# Fitting a nanobody to the helices of a tautomerase-like protein

Let's begin with an aspartate. It sits on a helix of our target, a tautomerase cis-CaaD-like domain-containing protein from Mycobacteriales, and all three binding loops of our nanobody, the CDRs, converge on it.

Here is the target: MPFYQCLVPAGSLSVDTRAALAEAITDVHSTVTGAPRGFVNVLFVEYDPAAYFTAGKPNACSVINGNIRAGRDRETRARLLTELSRSWLSITGQDARSLLIGLNDVDPTSIMEAGLIMPAPGEEAEWLERNRHVLGELLCSQ

And here is the starting nanobody: DVQLQASGGGSVQAGGSLRLSCVASQNLDELVNMGWYRQVPGSQRERVALILGGDALFAGSVEGRFTISRDNAKNSIYLQMNNLKPEDSAVYYCRAIDKRIYWGQGTQVTVSS

A model of the two together, with the target as the first chain:
């Protein structure tokens, strides 16, 4: 956790561009929040361009649904939104009106990752130490 | 396509300093997540330093010893490496992201004890 779901029109992004976006999203999240990179998940889901509507009219857009651990303050969430948008638009060349980003706060105790329920805010260091034997692979990720 | 030209590597004794440079073929404002990685033979590339939105992020092993900066007028980023240690010996690569991930050619840094 976090988990970024990127809904994009089918055919709008190459394999190389998706890899670049995944790396950029990982850089943004880890830099802004201090979370280890091994915990940042990015998924691309292609959708039929004819299935997206704005104001009742066809308008294929890119959507980033970011699920993040609750406990980030408003400034941190605003920083995430700003940097995610900047990175996405720079990499894709898309117009800002074609990108929608939402962040959802998720209670950490409602998250399971690697078979472990995530720690409450402020308990991260002790939790990481207790679970090093399971988390070593995630913590060693680039 | 983005071209990145890294330079400034060399040999230095432990405790010395080196400054790496990376010149981009495009305006730096068109690139995101510029930074430096390093690789020792037989290992994966590791992040050393990253510039994101004016902030710098460093690997723990180099924090306090390395600094990273950019010069938009020269389309360049720099890695200032101070108090170098033998374990800093590696090939250093600059990286930038545009439509895809772009890597510079490596520059060798060798720190002798």
């Amino acid at each position: 956790m976090p988990f970024y779901q990127c809904l994009v029109p089918a055919g709008s992004l190459s394999v190389d561009t998706r890899a670049a976006l995944a790396e950029a999203i990982t850089d943004v999240h880890s830099t802004v929040t201090g979370a280890p990179r091994g915990f940042v998940n990015v998924l691309f889901v292609e959708y039929d361009p004819a299935a997206y509507f704005t104001a009742g009219k066809p308008n294929a857009c890119s959507v980033i649904n970011g699920n993040i651990r609750a406990g980030r303050d408003r400034e941190t969430r605003a920083r995430l939104l700003t940097e995610l948008s900047r990175s996405w638009l720079s990499i894709t060349g898309q117009d800002a009106r074609s990108l929608l980003i939402g962040l959802n706060d998720v209670d950490p105790t409602s998250i399971m990752e690697a078979g472990l329920i995530m720690p409450a805010p402020g308990e991260e260091a002790e939790w990481l130490e207790r679970n090093r034997h399971v988390l070593g692979e995630l913590l060693c990720s680039q | 396509d983005v071209q990145l030209q890294a330079s400034g590597g060399g040999s230095v004794q432990a405790g010395g300093s080196l400054r790496l440079s990376c010149v981009a073929s495009q305006n730096l404002d068109e690139l995101v997540n510029m930074g430096w990685y390093r690789q020792v033979p037989g290992s994966q590339r590791e992040r050393v330093a990253l510039i994101l939105g004016g902030d710098a992020l460093f690997a723990g092993s180099v924090e306090g010893r390395f600094t990273i900066s950019r010069d938009n007028a020269k389309n360049s980023i720099y890695l200032q490496m101070n108090n170098l240690k033998p374990e800093d010996s590696a090939v250093y690569y600059c990286r930038a992201i545009d439509k895809r991930i772009y890597w510079g050619q490596g520059t060798q840094v060798t720190v002798s004890s």

We number sequentially along each chain, so our aspartate is target D27. Binder N33 hydrogen-bonds to it, L50 rests against it, and R95 forms a salt bridge with it. Every structure here comes from a model, and every effect on binding is computed from those structures rather than measured. Each trial is compared with the best design so far, the parent sequence.

## Trial 1: D55->M

Binder D55, in CDR2, forms a salt bridge with target R79. Introducing D55->M greatly raises the predicted affinity. The methionine lies against target T31, V32 and R79, although CDR1 loses contacts with target A24 and I91. A flexible, nonpolar side chain probably covers this patch better than a short, charged one. We keep M55.

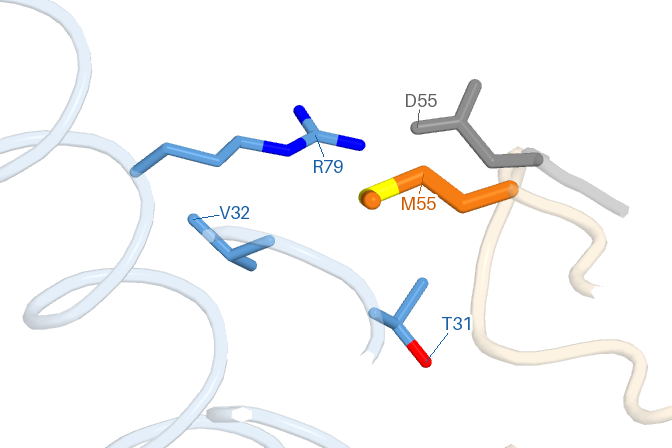
D55->M, with the old side chain gray, the new one orange, and target T31, V32 and R79 blue. The close-ups each come from a single predicted structure, whose polar contacts are dashed; the discussion ignores those that don't recur across predictions.

## Trial 2: L50->M and R100->S

Binder L50, in CDR2, touches target D27, while R100, in CDR3, pairs with target D16. This variant shows a large loss in predicted affinity. M50 still meets D27, but S100 only grazes the target, and binder M55 slips off target T31 and V32. The lost salt bridge may matter, though we cannot separate the substitutions. Both are dropped.

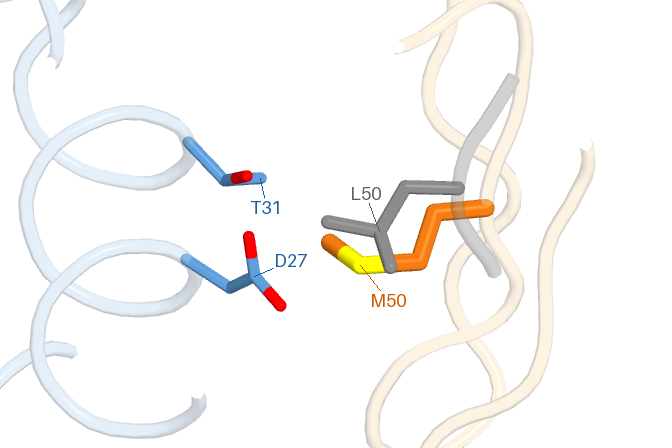
L50->M beside target D27 and T31.

## Trial 3: D98->V

Binder D98, in CDR3, just brushes target A20, S90 and I91. Predicted affinity after D98->V is sharply reduced. Valine skims only I91, and such faint contacts don't explain the loss. Perhaps a side chain that branches so near the backbone strains the loop. D98 stays.

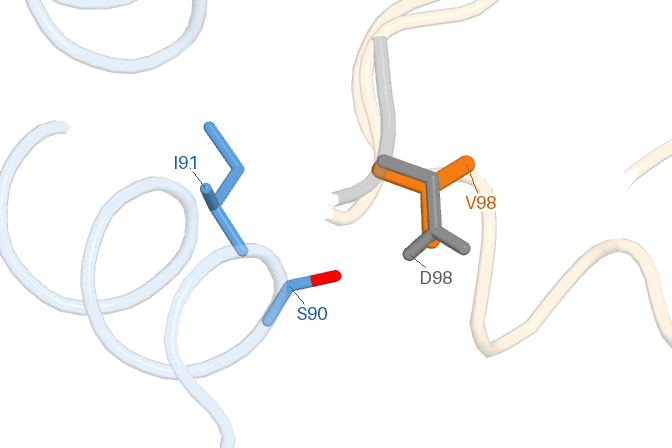
D98->V beside target S90 and I91.

## Trial 4: G53->D

Back in CDR2, binder G53 scarcely reaches target R86. As far as predicted binding goes, G53->D is beneficial. The aspartate settles against target E83 and R86, forming a salt bridge with the arginine. That attraction apparently outweighs the like charge on E83. D53 joins the parent sequence.

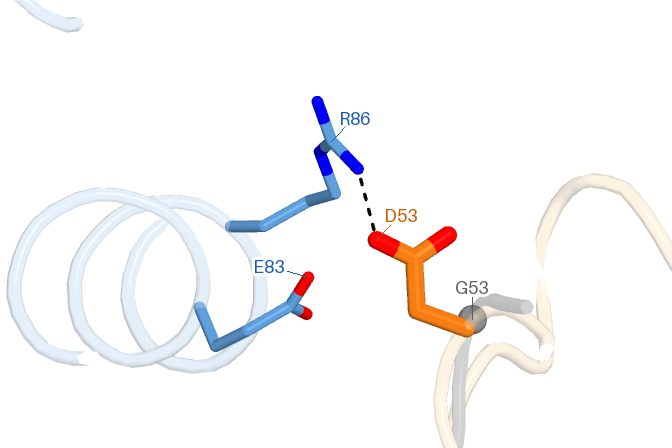
G53->D beside target E83 and R86.

## Trial 5: V32->A

Now take the binder's own V32, in CDR1, which has no lasting target contact in this parent sequence. Introducing V32->A lowers the computed affinity. Alanine has no lasting contact either, so the interface offers no explanation. We retain valine.

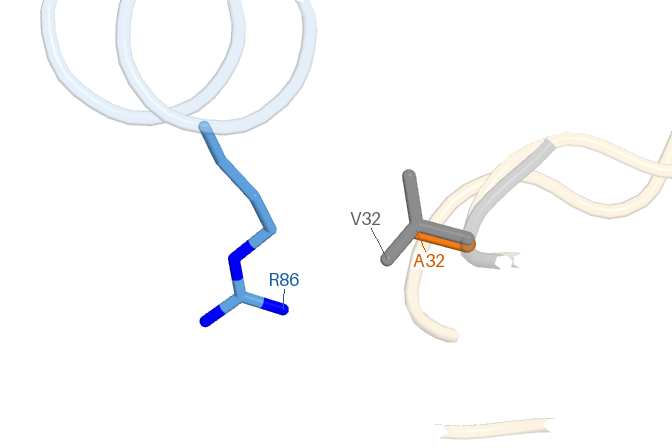
Binder V32->A with target R86.

## Trial 6: G54->D

Binder G54, in CDR2, makes no consistent contact with the target. Variant G54->D shows essentially no change in predicted affinity. The aspartate gains a salt bridge with target R79 but also sits near target E83, so attraction and repulsion may cancel. The parent sequence stands.

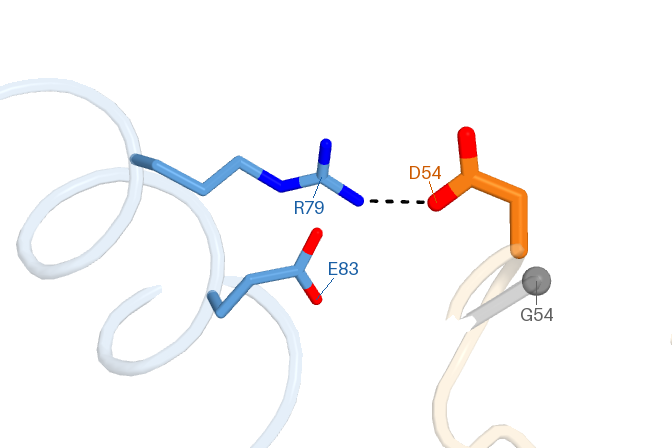
G54->D beside target R79 and E83.

## Trial 7: G54->D and I97->L

Here the same glycine substitution comes with one in CDR3, where binder I97 touches target A20, E23, A24 and I91. Predicted affinity after the pair is improved. D54 again pairs with target R79, and L97 rests on E23 and A24. Binder K99 gains a backbone-to-backbone hydrogen bond with target T17, while binder I101 leaves E23.

Since G54->D alone is neutral, leucine seems to make the difference, at least alongside D54, perhaps by letting CDR3 resettle. We carry both forward.

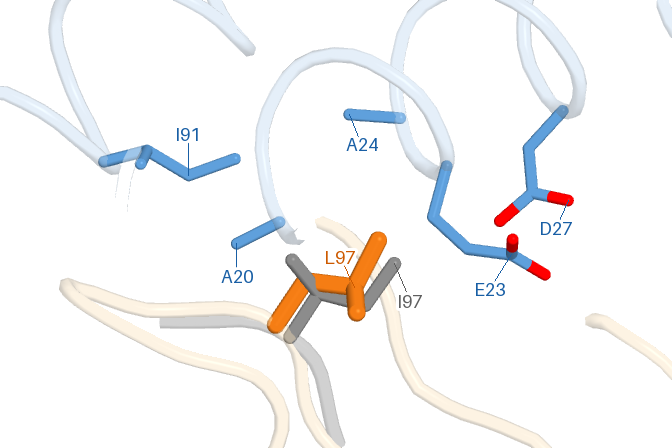
I97->L among target A20, E23, A24, D27 and I91.

## Trial 8: V32->I and D98->H

Binder V32 now leans on target S90, and D98 lightly touches target A20, S90 and I91. For modelled binding, this pair is neutral. I32 reaches target R86 as well as S90, and H98 hydrogen-bonds to the S90 backbone, but binder K99 loses its backbone-to-backbone bond with target T17. Gains and losses may balance, and we keep neither substitution.

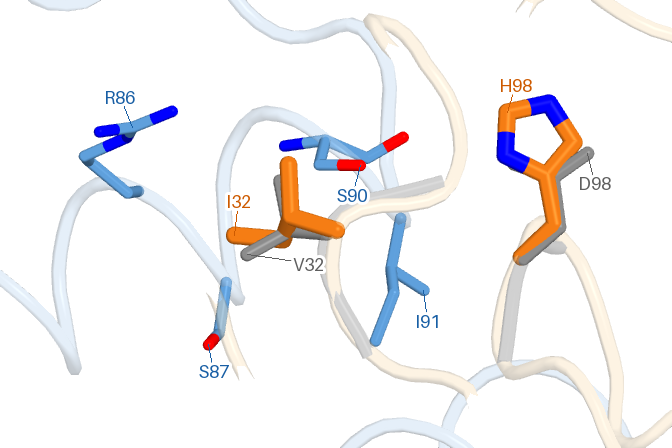
V32->I and D98->H with target R86, S87, S90 and I91.

## Trial 9: K99->R

Binder K99 holds target T17 through backbone hydrogen bonds. Introducing K99->R keeps the predicted affinity about the same. Those bonds persist, as we might expect when they use the main chain, and binder V32 picks up a contact with target R86. Lysine stays.

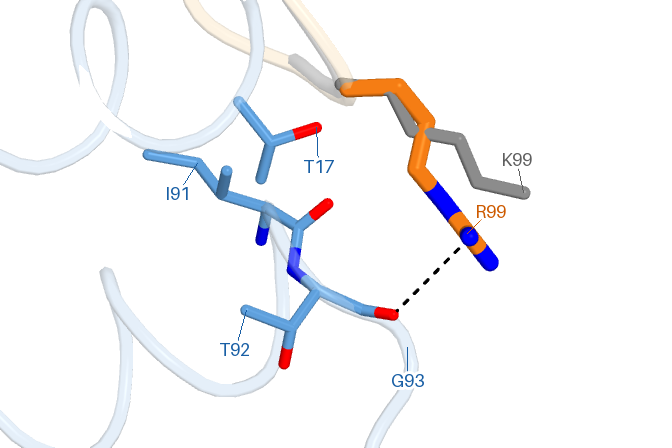
K99->R near target T17, I91, T92 and G93.

## Trial 10: L52->I and L57->S

In CDR2, binder L52 lies against target V28 and T31, and L57 against target S30 and T31. The double variant shows a gain in predicted affinity. I52 now meets target D27 and V28, while S57 touches T31 and hydrogen-bonds to it. A small polar residue plausibly suits the threonine's hydroxyl, but either substitution could be responsible. Both enter the parent sequence.

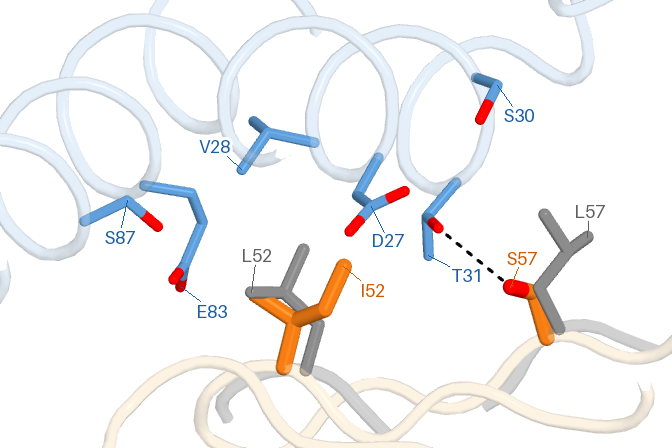
L52->I and L57->S with target D27, V28, S30, T31, E83 and S87.

## Trial 11: E30->D

Binder E30, in CDR1, makes a backbone hydrogen bond to target S90. Computed affinity after E30->D is practically unchanged. The shorter residue preserves both the bond and the charge, which is probably why so little happens. We stay with E30.

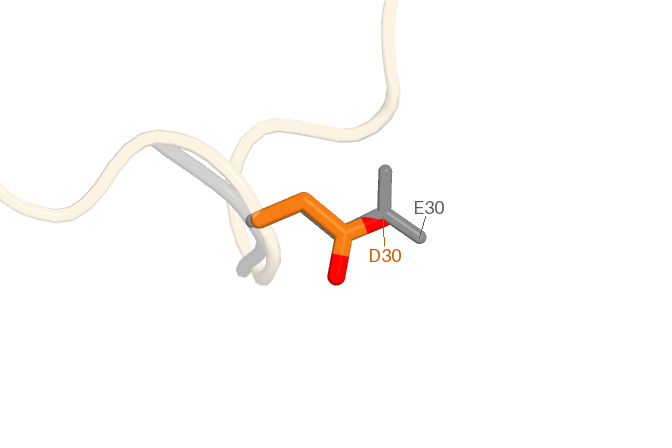
E30->D, with no target residue near enough to draw.

## Trial 12: K99->H

Besides holding target T17, binder K99 now hydrogen-bonds to the backbone of target T92. As far as predicted binding goes, K99->H is neutral. Histidine keeps the T17 bonds and loses the one to T92, and binder N33 no longer presses against target D27. The T92 bond looks dispensable, but the parent sequence stands.

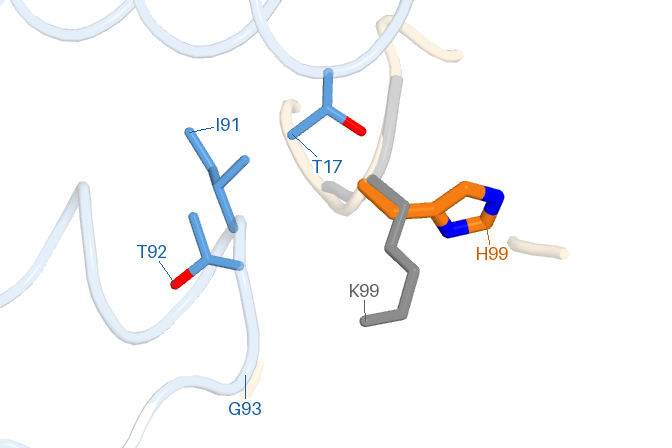
K99->H near target T17, I91, T92 and G93.

## Trial 13: V32->A and D98->G

Binder V32 rests on target S90, while D98 grazes target A20, S90 and I91. Introducing both substitutions leaves the expected affinity about level. The smaller residues hardly reach the target, and binder E30 loses its bond to S90. Why, then, does V32->A cost something in trial 5? Glycine's flexibility might compensate here, or the newer parent sequence might be more tolerant; the contacts don't tell us. Neither is kept.

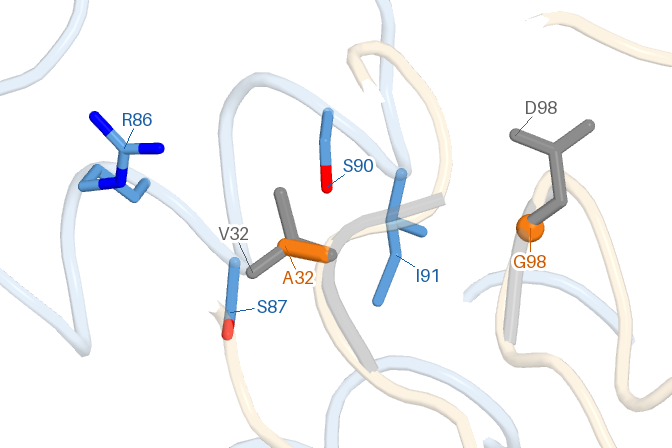
V32->A and D98->G with target R86, S87, S90 and I91.

## Trial 14: K99->I

We return to binder K99, bonded to target T17 and T92. Variant K99->I shows no real change in predicted affinity. Even this nonpolar residue preserves the T17 bonds, while giving up T92, which suggests that the backbone does the work here. We leave lysine in place.

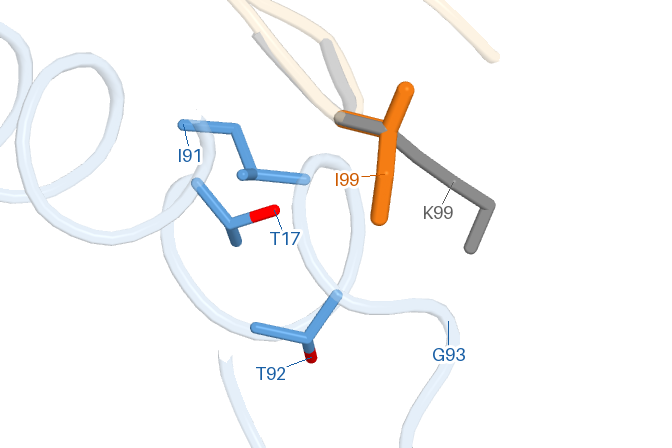
K99->I near target T17, I91, T92 and G93.

## Trial 15: R95->I and L97->Q

In CDR3, binder R95 forms salt bridges with target E23 and D27, and L97 sits against target E23, A24 and I91. Predicted affinity after this pair is greatly reduced. The model cannot place the variant reliably, so we have no new contacts to read. Removing the positive charge and making a nonpolar contact polar could each hurt. Both substitutions are dropped.

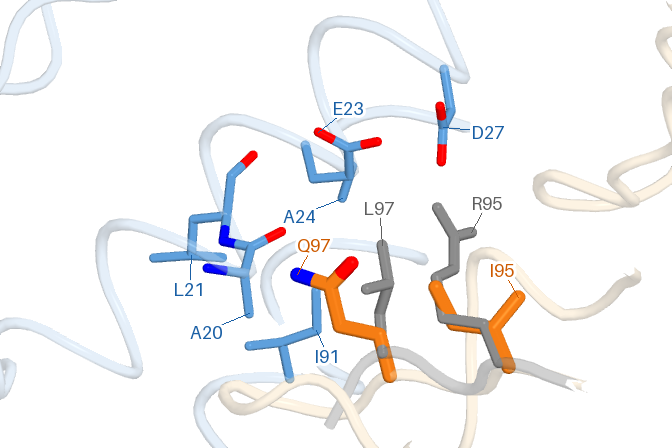
R95->I and L97->Q laid onto the parent sequence's pose, with target A20, L21, E23, A24, D27 and I91.

## Trial 16: S57->Q

Binder S57 touches target T31 and hydrogen-bonds to it. In terms of modelled binding, S57->Q is neutral. Glutamine keeps those contacts and adds a hydrogen bond to target S30, while binder N33 loses its packing against target D27. An extra surface hydrogen bond may be worth little when water competes for it. Serine stays.

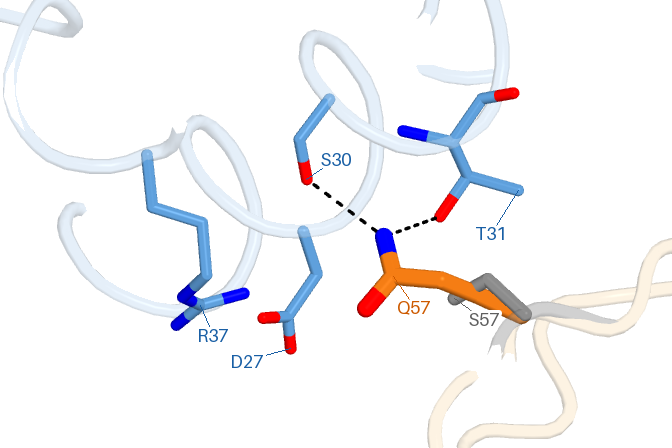
S57->Q with target D27, S30, T31 and R37.

## What this target wants

Our best design is the one from trial 10, carrying L52->I, G53->D, G54->D, D55->M, L57->S and I97->L. It is predicted to bind far better than the start, and its interface is modelled with confidence.

Here is its sequence: DVQLQASGGGSVQAGGSLRLSCVASQNLDELVNMGWYRQVPGSQRERVALIIDDMASFAGSVEGRFTISRDNAKNSIYLQMNNLKPEDSAVYYCRALDKRIYWGQGTQVTVSS

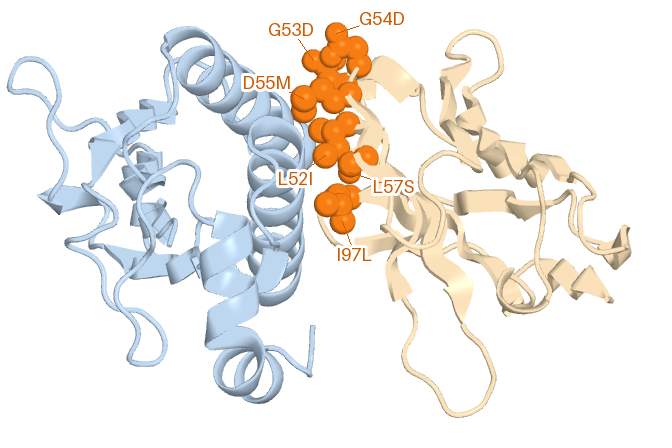
The whole final complex, with the target pale blue, the binder pale orange, and side chains that differ from the start as orange spheres.

So what do the predictions favor? At the center, they favor keeping binder R95 opposite target E23 and D27, with N33, L50 and I52 also gathered around D27, and a leucine at binder position 97 against target A24 and I91.

In CDR2, they favor a nonpolar methionine at 55, covering target T31, V32 and R79, and an aspartate at 53, facing target R86. These are our clearest lessons, because each substitution is tested alone. Aspartate at 54 is tolerated. Isoleucine at 52 and serine at 57 help as a pair, and glutamine serves about as well at 57. Over in CDR3, position 99 holds target T17 through its backbone and accepts quite different side chains.

The predictions argue against valine at binder position 98, against alanine at 32 on its own, and against the pairs L50->M with R100->S and R95->I with L97->Q. Notice that each of those pairs removes an arginine facing the target's acidic helix. The favored binder keeps those positive charges, brings a negative one to target R86, and covers the nonpolar patches between them.